Engineer: The target is a COG4315 family predicted lipoprotein from Actinomycetes: MKVSQTAVGQVLADQTGRTLYAFTKDKDKPAACDADCVAVWPVMAGKAAAGDGVTASLLGEAKESDSLTQVTYKGWPLYYYVGDSVPGDVNGTGIDTAWFPLSPDGSLLKTQP

The starting antibody Fv, numbered sequentially along each chain, is: VH: EVKLVESGGDLVKPGGSLKLSCAASGFNIDDYDMSWVRQTPDKRLEWVATIEDDGDETYYPDSVKGRFTISRDNAKNTLYLQIDSLKSEDTAIYFCARRKHFFGFDYWGQGTSVTVSS VL: DIVMTQSPATLSVTPGDRVSLSCRASQTNFPYLHWYQQKSHESPRLLIKFTSMLASGIPSRFSGSGSGSDFTLSINSVEPEDVGVYYCQNTLNGLITFGGGTKLEIK

The two are predicted to dock like this:
């Protein structure tokens, strides 16, 4: 996991530069992103290591099922967005007023792209 | 089986008020964003109100803001639309519809007819 | 204000034809939109969700594509039951806008 500079500021990304998103309804509802939702917002599965600018103590894991572990940051389960095509894309920002990138401090970036 | 049934449409004079109801069954309305969408006589669809699944946020287009109020009673599984200061352009069939996340309206009621005429 | 322009306004076809319906937004950066079918005397029915995903129970002859400001609904072989009006719909900042519709009819 690393920090990328984007049109909305510094965001968390995977090692290839793909932007990571949080879903605000995950705070209130277990399994809020169902199979149709995950088809649009694939989960960041497995484990992540903290690269430069990433706070390792905020990294964690959530067990979604017996066979699926999702990376978390500051308690937020992390997702990709299928509408992002190249490193640094933030096309998922603000979708449904519920999907946002994360800054390195774990806050959600609600700035319009 | 998911069902949405609207009621409360009527013939009213300009400046009048109505309260529309939408009875939901087969799901809990507090799990979905709920909306009212109207169809005018020219067959255009116009969204007029949304209430989010957590009950705190409402959205309206400028054309009805201040005149229309969406609300719900989760215990009765019922959505409402209060429509005040009615104008002739408010003449339409009013549908209630549910929305799952960002996927659009997967279920619609049959609609209730509102006619504003002097 | 965002305007969704659908074209053509009316499309007259023969069963078996391949057709495409266009929806164009007045602004860019719409990551997705939805398509609805409304048959005579019925409520609208969700057809395509999120640009290209078939809604439940929708036949595979329907497909959707597009990005940015230009979106297309395709029917690869029109059937007589496809007669109706087709609407596109977007959402931006909690605000929802429908296109003016395309009427599909059989010659």
């Amino acid at each position: 996991m690393k920090v990328s500079q984007t049109a909305v500021g510094q965001v968390l990304a995977d090692q290839t530069g793909r932007t990571l998103y949080a879903f605000t309804k995950d705070k209130d509802k277990p399994a809020a992103c169902d199979a149709d939702c995950v088809a649009v917002w694939p989960v960041m599965a497995g484990k992540a290591a903290a690269g430069d600018g990433v706070t390792a103590s905020l990294l964690g894991e959530a067990k979604e099922s017996d066979s699926l572990t999702q990376v978390t940051y500051k308690g937020w389960p992390l997702y990709y967005y299928v509408g992002d095509s190249v490193p640094g894309d933030v096309n998922g920002t603000g979708i449904d007023t519920a999907w946002f990138p994360l800054s390195p401090d774990g806050s959600l970036l609600k700035t319009q792209p | 089986e998911v069902k949405l049934v609207e009621s409360g449409g009527d013939l009213v004079k300009p400046g009048g008020s109505l309260k529309l109801s939408c009875a939901a069954s087969g799901f809990n309305i507090d799990d979905y964003d709920m909306s009212w969408v109207r169809q005018t006589p020219d067959k255009r669809l116009e969204w007029v109100a949304t209430i989010e699944d957590d009950g705190d946020e409402t959205y309206y287009p400028d054309s009805v803001k201040g005149r229309f109020t969406i609300s719900r009673d989760n215990a009765k599984n019922t959505l409402y639309l209060q429509i005040d200061s009615l104008k002739s352009e408010d003449t339409a069939i009013y549908f209630c519809a549910r929305r799952k996340h960002f996927f659009g309206f997967d279920y619609w009621g049959q609609g209730t007819s509102v006619t504003v005429s002097s | 204000d965002i305007v969704m322009t659908q074209s053509p306004a009316t499309l007259s076809v023969t069963p078996g034809d391949r057709v495409s319906l266009s929806c164009r937004a007045s602004q860019t950066n719409f990551p997705y939109l939805h398509w609805y079918q409304q048959k005579s005397h019925e409520s609208p029915r969700l057809l395509i969700k999120f640009t290209s995903m078939l809604a439940s129970g929708i036949p595979s002859r329907f497909s959707g594509s597009g990005s940015g400001s230009d979106f297309t609904l395709s029917i690869n072989s029109v059937e007589p039951e496809d007669v109706g009006v087709y609407y596109c719909q977007n959402t931006l900042n909690g605000l929802i806008t429908f296109g003016g519709g395309t009427k599909l009819e059989i010659k």

Analyst: Every structure and binding outcome here comes from computation rather than experiment.

Engineer: What does light-chain L92Y do?

Analyst: The mutant is predicted to bind about as well as the starting design, which stays. Neither leucine nor tyrosine at this CDR-L3 position keeps a contact with the target in this pose.

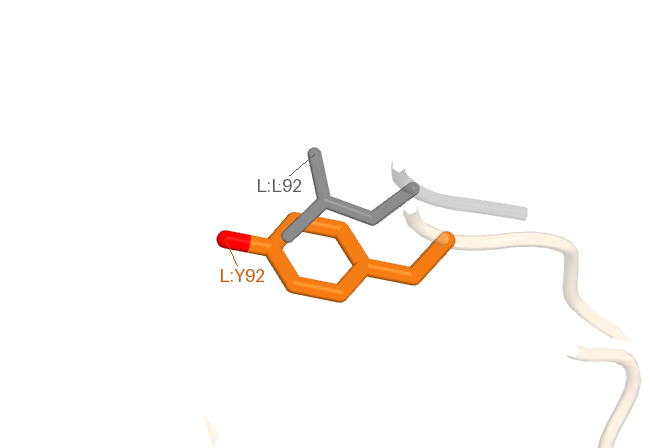
Light-chain L92Y is shown with the old side chain gray and the new one orange, with no target residue, otherwise blue, near enough to draw. In every panel, a dashed line is a polar contact in that particular model; only those that persist from model to model count as bonds in the text.

Engineer: How about heavy-chain F102W + light-chain P31V?

Analyst: The calculation strongly disfavors the pair. Heavy-chain F102 in CDR-H3 nestles among target C37, V40, W41, D96 and W99, while light-chain P31 in CDR-L1 rests on target I95. Tryptophan may be too bulky, but the mutant cannot be placed reliably, and either edit could be responsible.

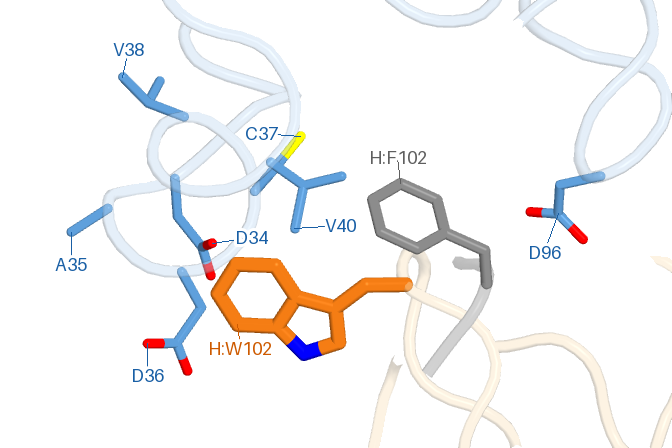
Heavy-chain F102W is overlaid on the earlier pose near target C37, V40 and D96.

Engineer: And heavy-chain D30N + Y59H + F102L?

Analyst: This mutant underperforms in silico. Heavy-chain D30 and Y59 only graze target K29 and T97, respectively, so losing the well-packed ring at 102 is the likelier cause. That remains an inference, since the edits come together and the new pose is uncertain.

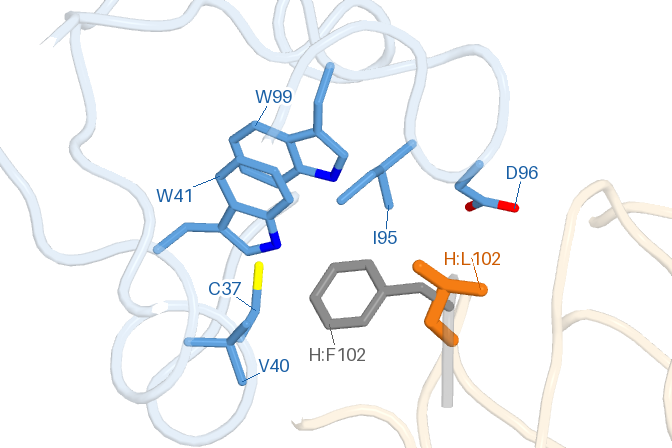
Heavy-chain F102L is shown with target C37, V40, W41, D96 and W99.

Engineer: What happens with heavy-chain Y59T?

Analyst: Predicted binding is essentially unchanged, and the edit is not kept. Threonine gives up the CDR-H2 tyrosine's faint contact with target T97, which apparently contributes little here.

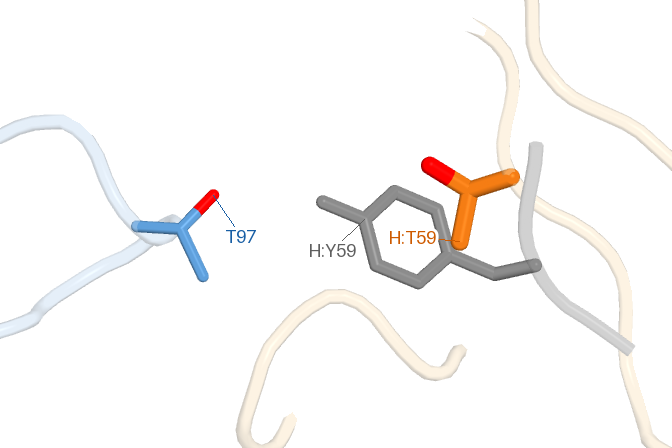
Heavy-chain Y59T is shown beside target T97.

Engineer: What about light-chain Y32H?

Analyst: It is predicted to bind better and becomes the best design so far. The CDR-L1 tyrosine lies against target I95, whereas the smaller histidine hydrogen-bonds to target Y81. The pose shifts, bringing light-chain P31 against target Y81 and V82, and light-chain M53 against target A39. Heavy-chain D33, D53 and R99 lose salt bridges to target K25, K29 and D96, respectively, so the new bond and packing seem to outweigh those charge pairs.

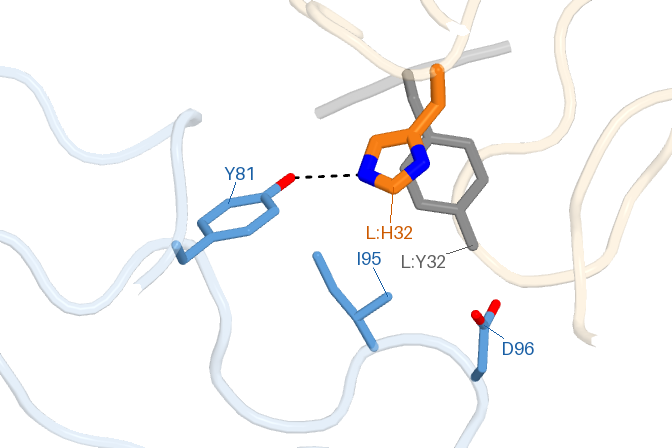
Light-chain Y32H is shown with target Y81, I95 and D96.

Engineer: From there, how does light-chain F30E + H32F + G94F fare?

Analyst: It underperforms badly in silico, with no dependable pose. Phenylalanine at 32 cannot make histidine's hydrogen bond to target Y81, which may matter. Light-chain F30 and G94 only skim the target beforehand, but added charge or bulk there could also hurt.

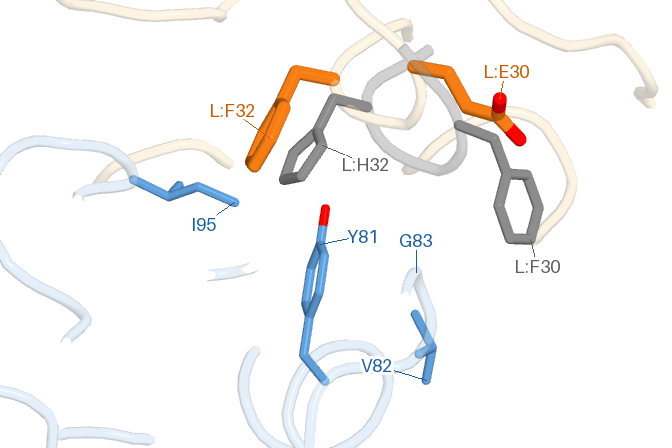
Light-chain H32F + F30E is shown with target Y81, V82, G83 and I95.

Engineer: What comes of heavy-chain D33F + light-chain G94M?

Analyst: The calculation favors it, and both edits carry forward. In CDR-L3, methionine packs against target D96 and T97, where glycine hardly reaches D96. Light-chain F30 also settles on target V82, although heavy-chain D53 loses its salt bridge to target K25. Heavy-chain position 33 has no lasting contact before or after, so methionine filling space is the plausible, though unisolated, explanation.

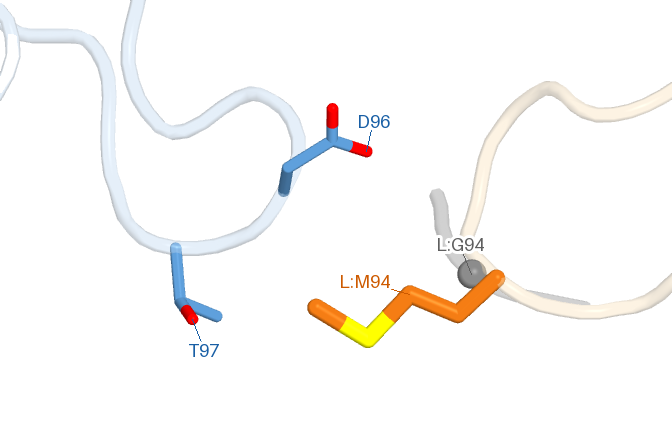
Light-chain G94M is shown beside target D96 and T97.

Engineer: And heavy-chain H101V + light-chain M94H?

Analyst: It comes out about level in silico, so neither edit is adopted. Histidine at light-chain 94 still packs against target D96 and hydrogen-bonds to T97, apparently a fair exchange for methionine. Heavy-chain 101 trades a marginal contact with target A32 for one with F23.

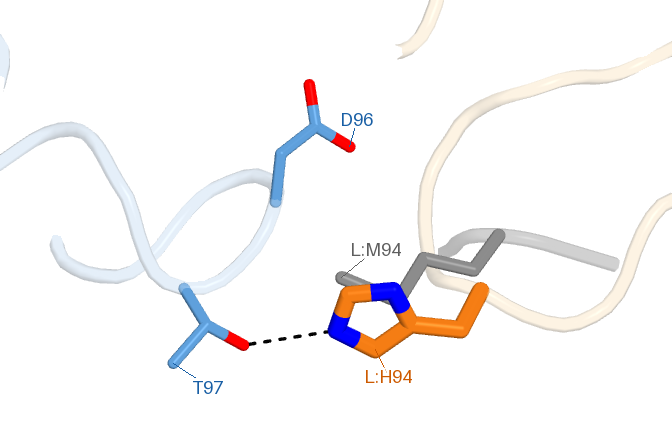
Light-chain M94H is shown beside target D96 and T97.

Engineer: What does heavy-chain K100Y + F102N + F103I do to CDR-H3?

Analyst: The mutant is predicted to bind worse. Uncharged tyrosine loses lysine's salt bridge to target D34, asparagine still meets target D96, and position 103 moves from target C37 to D36. New contacts elsewhere, including heavy-chain D53 pairing with target K25, do not compensate. The lost charge pair is a reasonable suspect, but the effects cannot be separated.

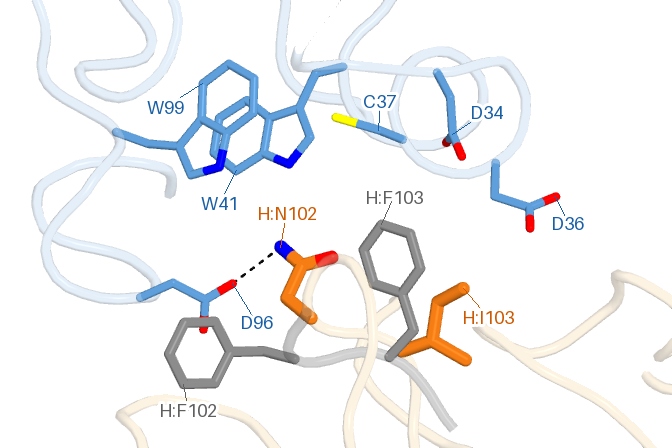
Heavy-chain F102N + F103I is shown with target D34, D36, C37 and D96.

Engineer: How about light-chain F30W + H32G + K49F?

Analyst: It is heavily disfavored by the calculation. The edits replace residues that pack against target V82, hydrogen-bond to target Y81 and form a salt bridge with target D36, respectively. No trustworthy pose emerges, but glycine and phenylalanine lack the side-chain groups for those polar bonds.

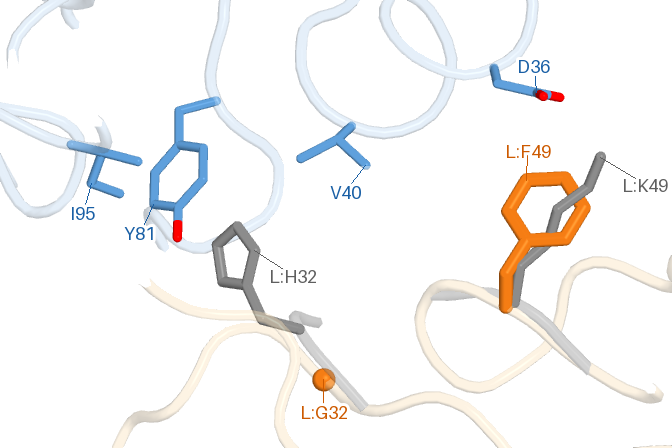
Light-chain K49F + H32G is overlaid on the earlier pose near target D36, V40, Y81 and I95.

Engineer: What about heavy-chain I29L + H101L + light-chain L92Y?

Analyst: This outperforms the best design so far in silico and replaces it. Heavy-chain L101 packs against target F23, where histidine only brushes A32, and position 29 stays out of contact. Light-chain Y92 reaches target I95, unlike the leucine, while neighboring light-chain N93 and M94 gain hydrogen bonds to target D96. L92Y alone makes no difference in the starting design, so its value may depend on the shifted pose or the accompanying edits.

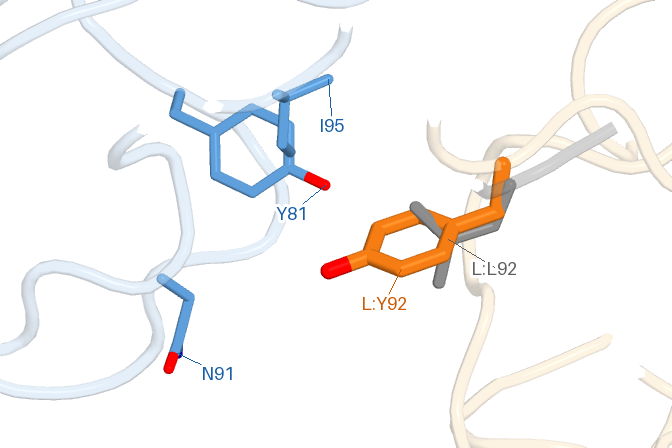
Light-chain L92Y is shown with target Y81, N91 and I95.

Engineer: And heavy-chain F102P + light-chain P31G?

Analyst: The pair is favored by the calculation, and both edits are kept. Heavy-chain F102 by now packs only against target D96; proline instead meets target C37 and V40 in a shifted pose. Glycine gives up light-chain P31's contacts with target V40, Y81 and V82.

Heavy-chain E52 gains a hydrogen bond to target T97, and heavy-chain D53 and R99 regain salt bridges to target K25 and D96. The recently gained packing against target F23 and light-chain hydrogen bonds to target D96 disappear. Perhaps the smaller residues together let the loops reseat.

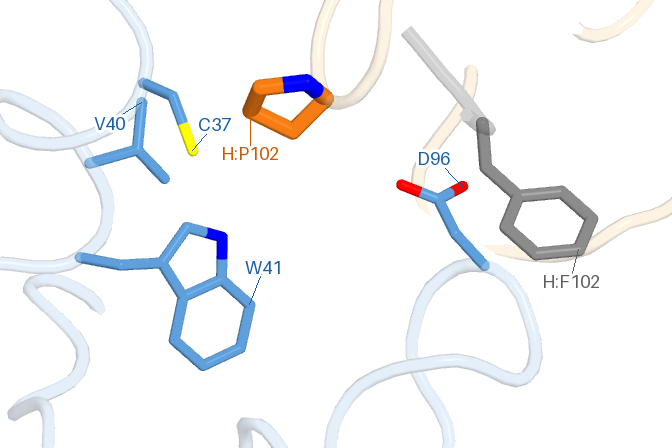
Heavy-chain F102P is shown with the old binder overlaid on the new pose, near target C37, V40, W41 and D96.

Engineer: How does heavy-chain D30Q + D53N + F103W fare?

Analyst: It is predicted to bind far worse. Neutral asparagine at 53 in CDR-H2 loses both the packing and the salt bridge with target K25, and position 30 loses a slight contact with target K29. Tryptophan keeps phenylalanine's contacts with target D36, C37 and V40. That points toward the lost charge, without excluding a cost from the larger ring.

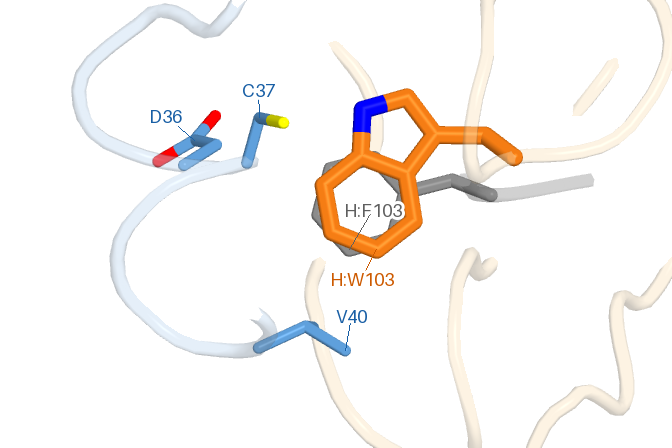
Heavy-chain F103W is shown with target D36, C37 and V40.

Engineer: What happens with heavy-chain L101N + light-chain K49R?

Analyst: The mutant underperforms by a wide margin in silico. Arginine at this framework position preserves the salt bridge to target D36 but not lysine's packing there, and heavy-chain 101 moves from target D96 to F23. As the pose shifts, heavy-chain E52, heavy-chain P102 and light-chain F50 lose target T97, V40 and V82, respectively. The cost seems spread across the interface.

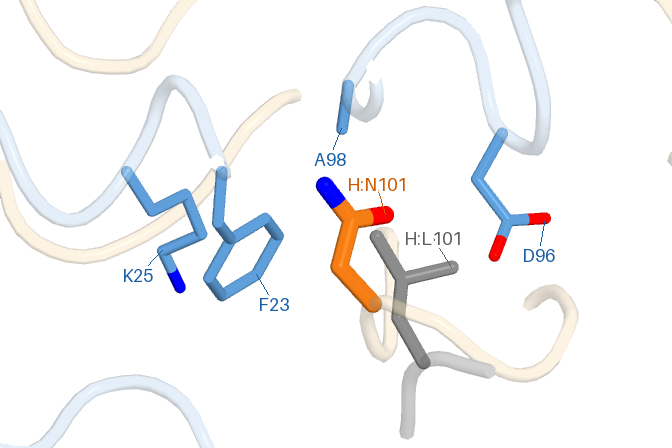
Heavy-chain L101N is shown with target F23, K25, D96 and A98.

Engineer: And heavy-chain D31E + light-chain F30L?

Analyst: The calculation has no real preference, so the best design so far stands. Glutamate loses aspartate's salt bridge to target K29, and leucine keeps target N91 but not G83. Light-chain Y92 also loses its hydrogen bond to target N91. The contacts do not explain why these losses cost so little.

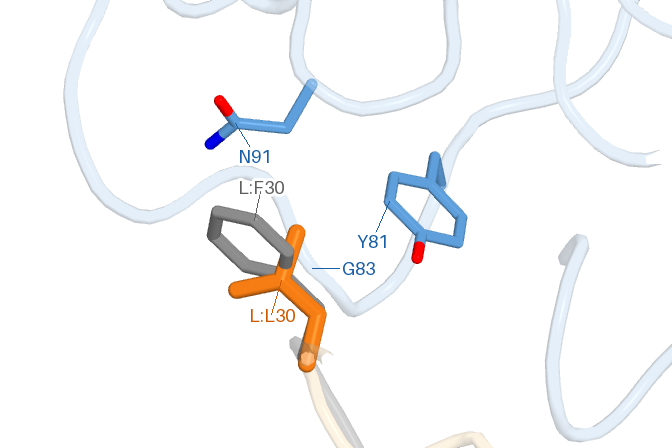
Light-chain F30L is shown with target Y81, G83 and N91.

Engineer: What about light-chain F30V + F50Y?

Analyst: Predicted binding is much worse. The pose shifts, and the short valine loses target G83 and N91, merely grazing Y81. Tyrosine at 50 in CDR-L2 still covers target V40 and V82. Valine may reach too little, or the added hydroxyl may suit those nonpolar neighbors poorly.

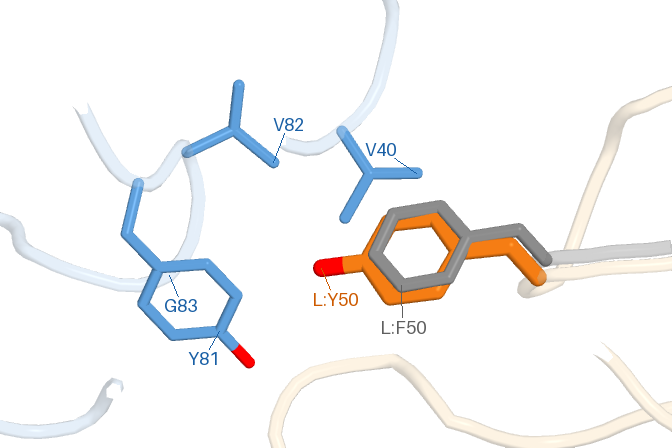
Light-chain F50Y is shown with target V40, Y81, V82 and G83.

Engineer: What does light-chain Y92S do?

Analyst: It is strongly disfavored by the calculation. Tyrosine lies against target I95 and hydrogen-bonds to the backbone of target N91, while serine scarcely reaches I95. Heavy-chain E52 also loses target T97 and light-chain M94 loses target D96, and new heavy-chain contacts do not make up for it. Since an earlier mutant tolerates losing the hydrogen bond to target N91, the ring's packing probably matters more.

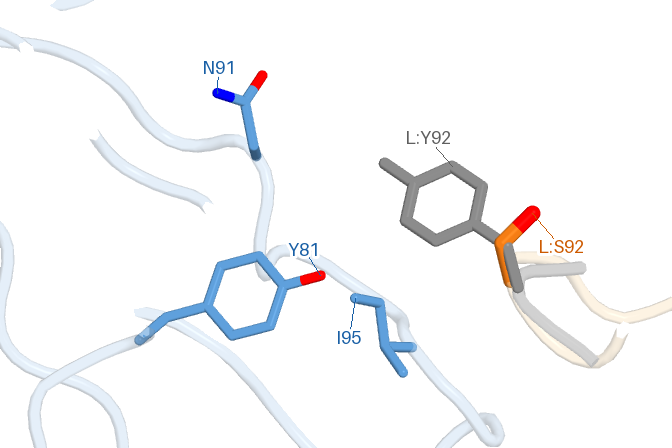
Light-chain Y92S is shown with target Y81, N91 and I95.

Engineer: Which design is best overall?

Analyst: It carries heavy-chain I29L + D33F + H101L + F102P and light-chain P31G + Y32H + L92Y + G94M. It is predicted to bind far better than the start, with a confidently modelled interface: VH: EVKLVESGGDLVKPGGSLKLSCAASGFNLDDYFMSWVRQTPDKRLEWVATIEDDGDETYYPDSVKGRFTISRDNAKNTLYLQIDSLKSEDTAIYFCARRKLPFGFDYWGQGTSVTVSS VL: DIVMTQSPATLSVTPGDRVSLSCRASQTNFGHLHWYQQKSHESPRLLIKFTSMLASGIPSRFSGSGSGSDFTLSINSVEPEDVGVYYCQNTYNMLITFGGGTKLEIK

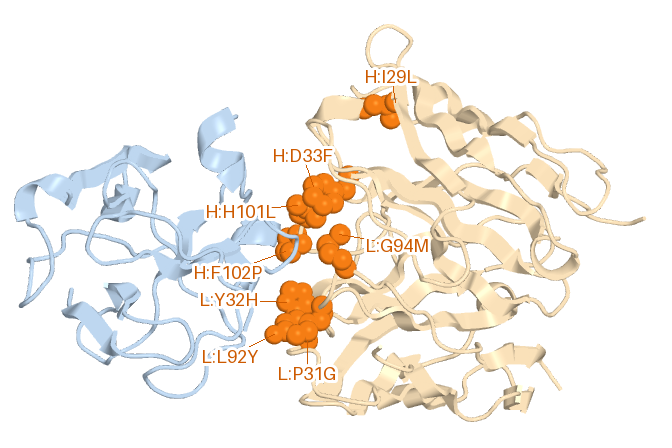
The whole final complex is shown with the target pale blue, the binder pale orange and side chains that differ from the start as orange spheres.

Engineer: What does this target want from a binder?

Analyst: The predictions favor light-chain histidine at 32, bonding to target Y81, and tyrosine at 92, covering target I95. Single edits support both choices.

The rest is inferred from combined edits and contacts. Nonpolar side chains suit the patch of target C37, V40 and V82, served by heavy-chain P102 and F103 and light-chain F50. The proline is favored alongside light-chain G31. Heavy-chain L101 lies against target D96, and light-chain 94 can be methionine or histidine, both long enough to reach target D96 and T97.

Around this packing, the predictions favor complementary charges: heavy-chain D53 for target K25, and heavy-chain R99, heavy-chain K100 and light-chain K49 for target D96, D34 and D36, respectively. Heavy-chain E52 adds a hydrogen bond to target T97.

They argue against shrinking light-chain 92 to serine, and against combinations that remove light-chain H32, replace light-chain K49, neutralize heavy-chain D53 or K100, put tryptophan at heavy-chain 102 or 103, or pair light-chain V30 with Y50.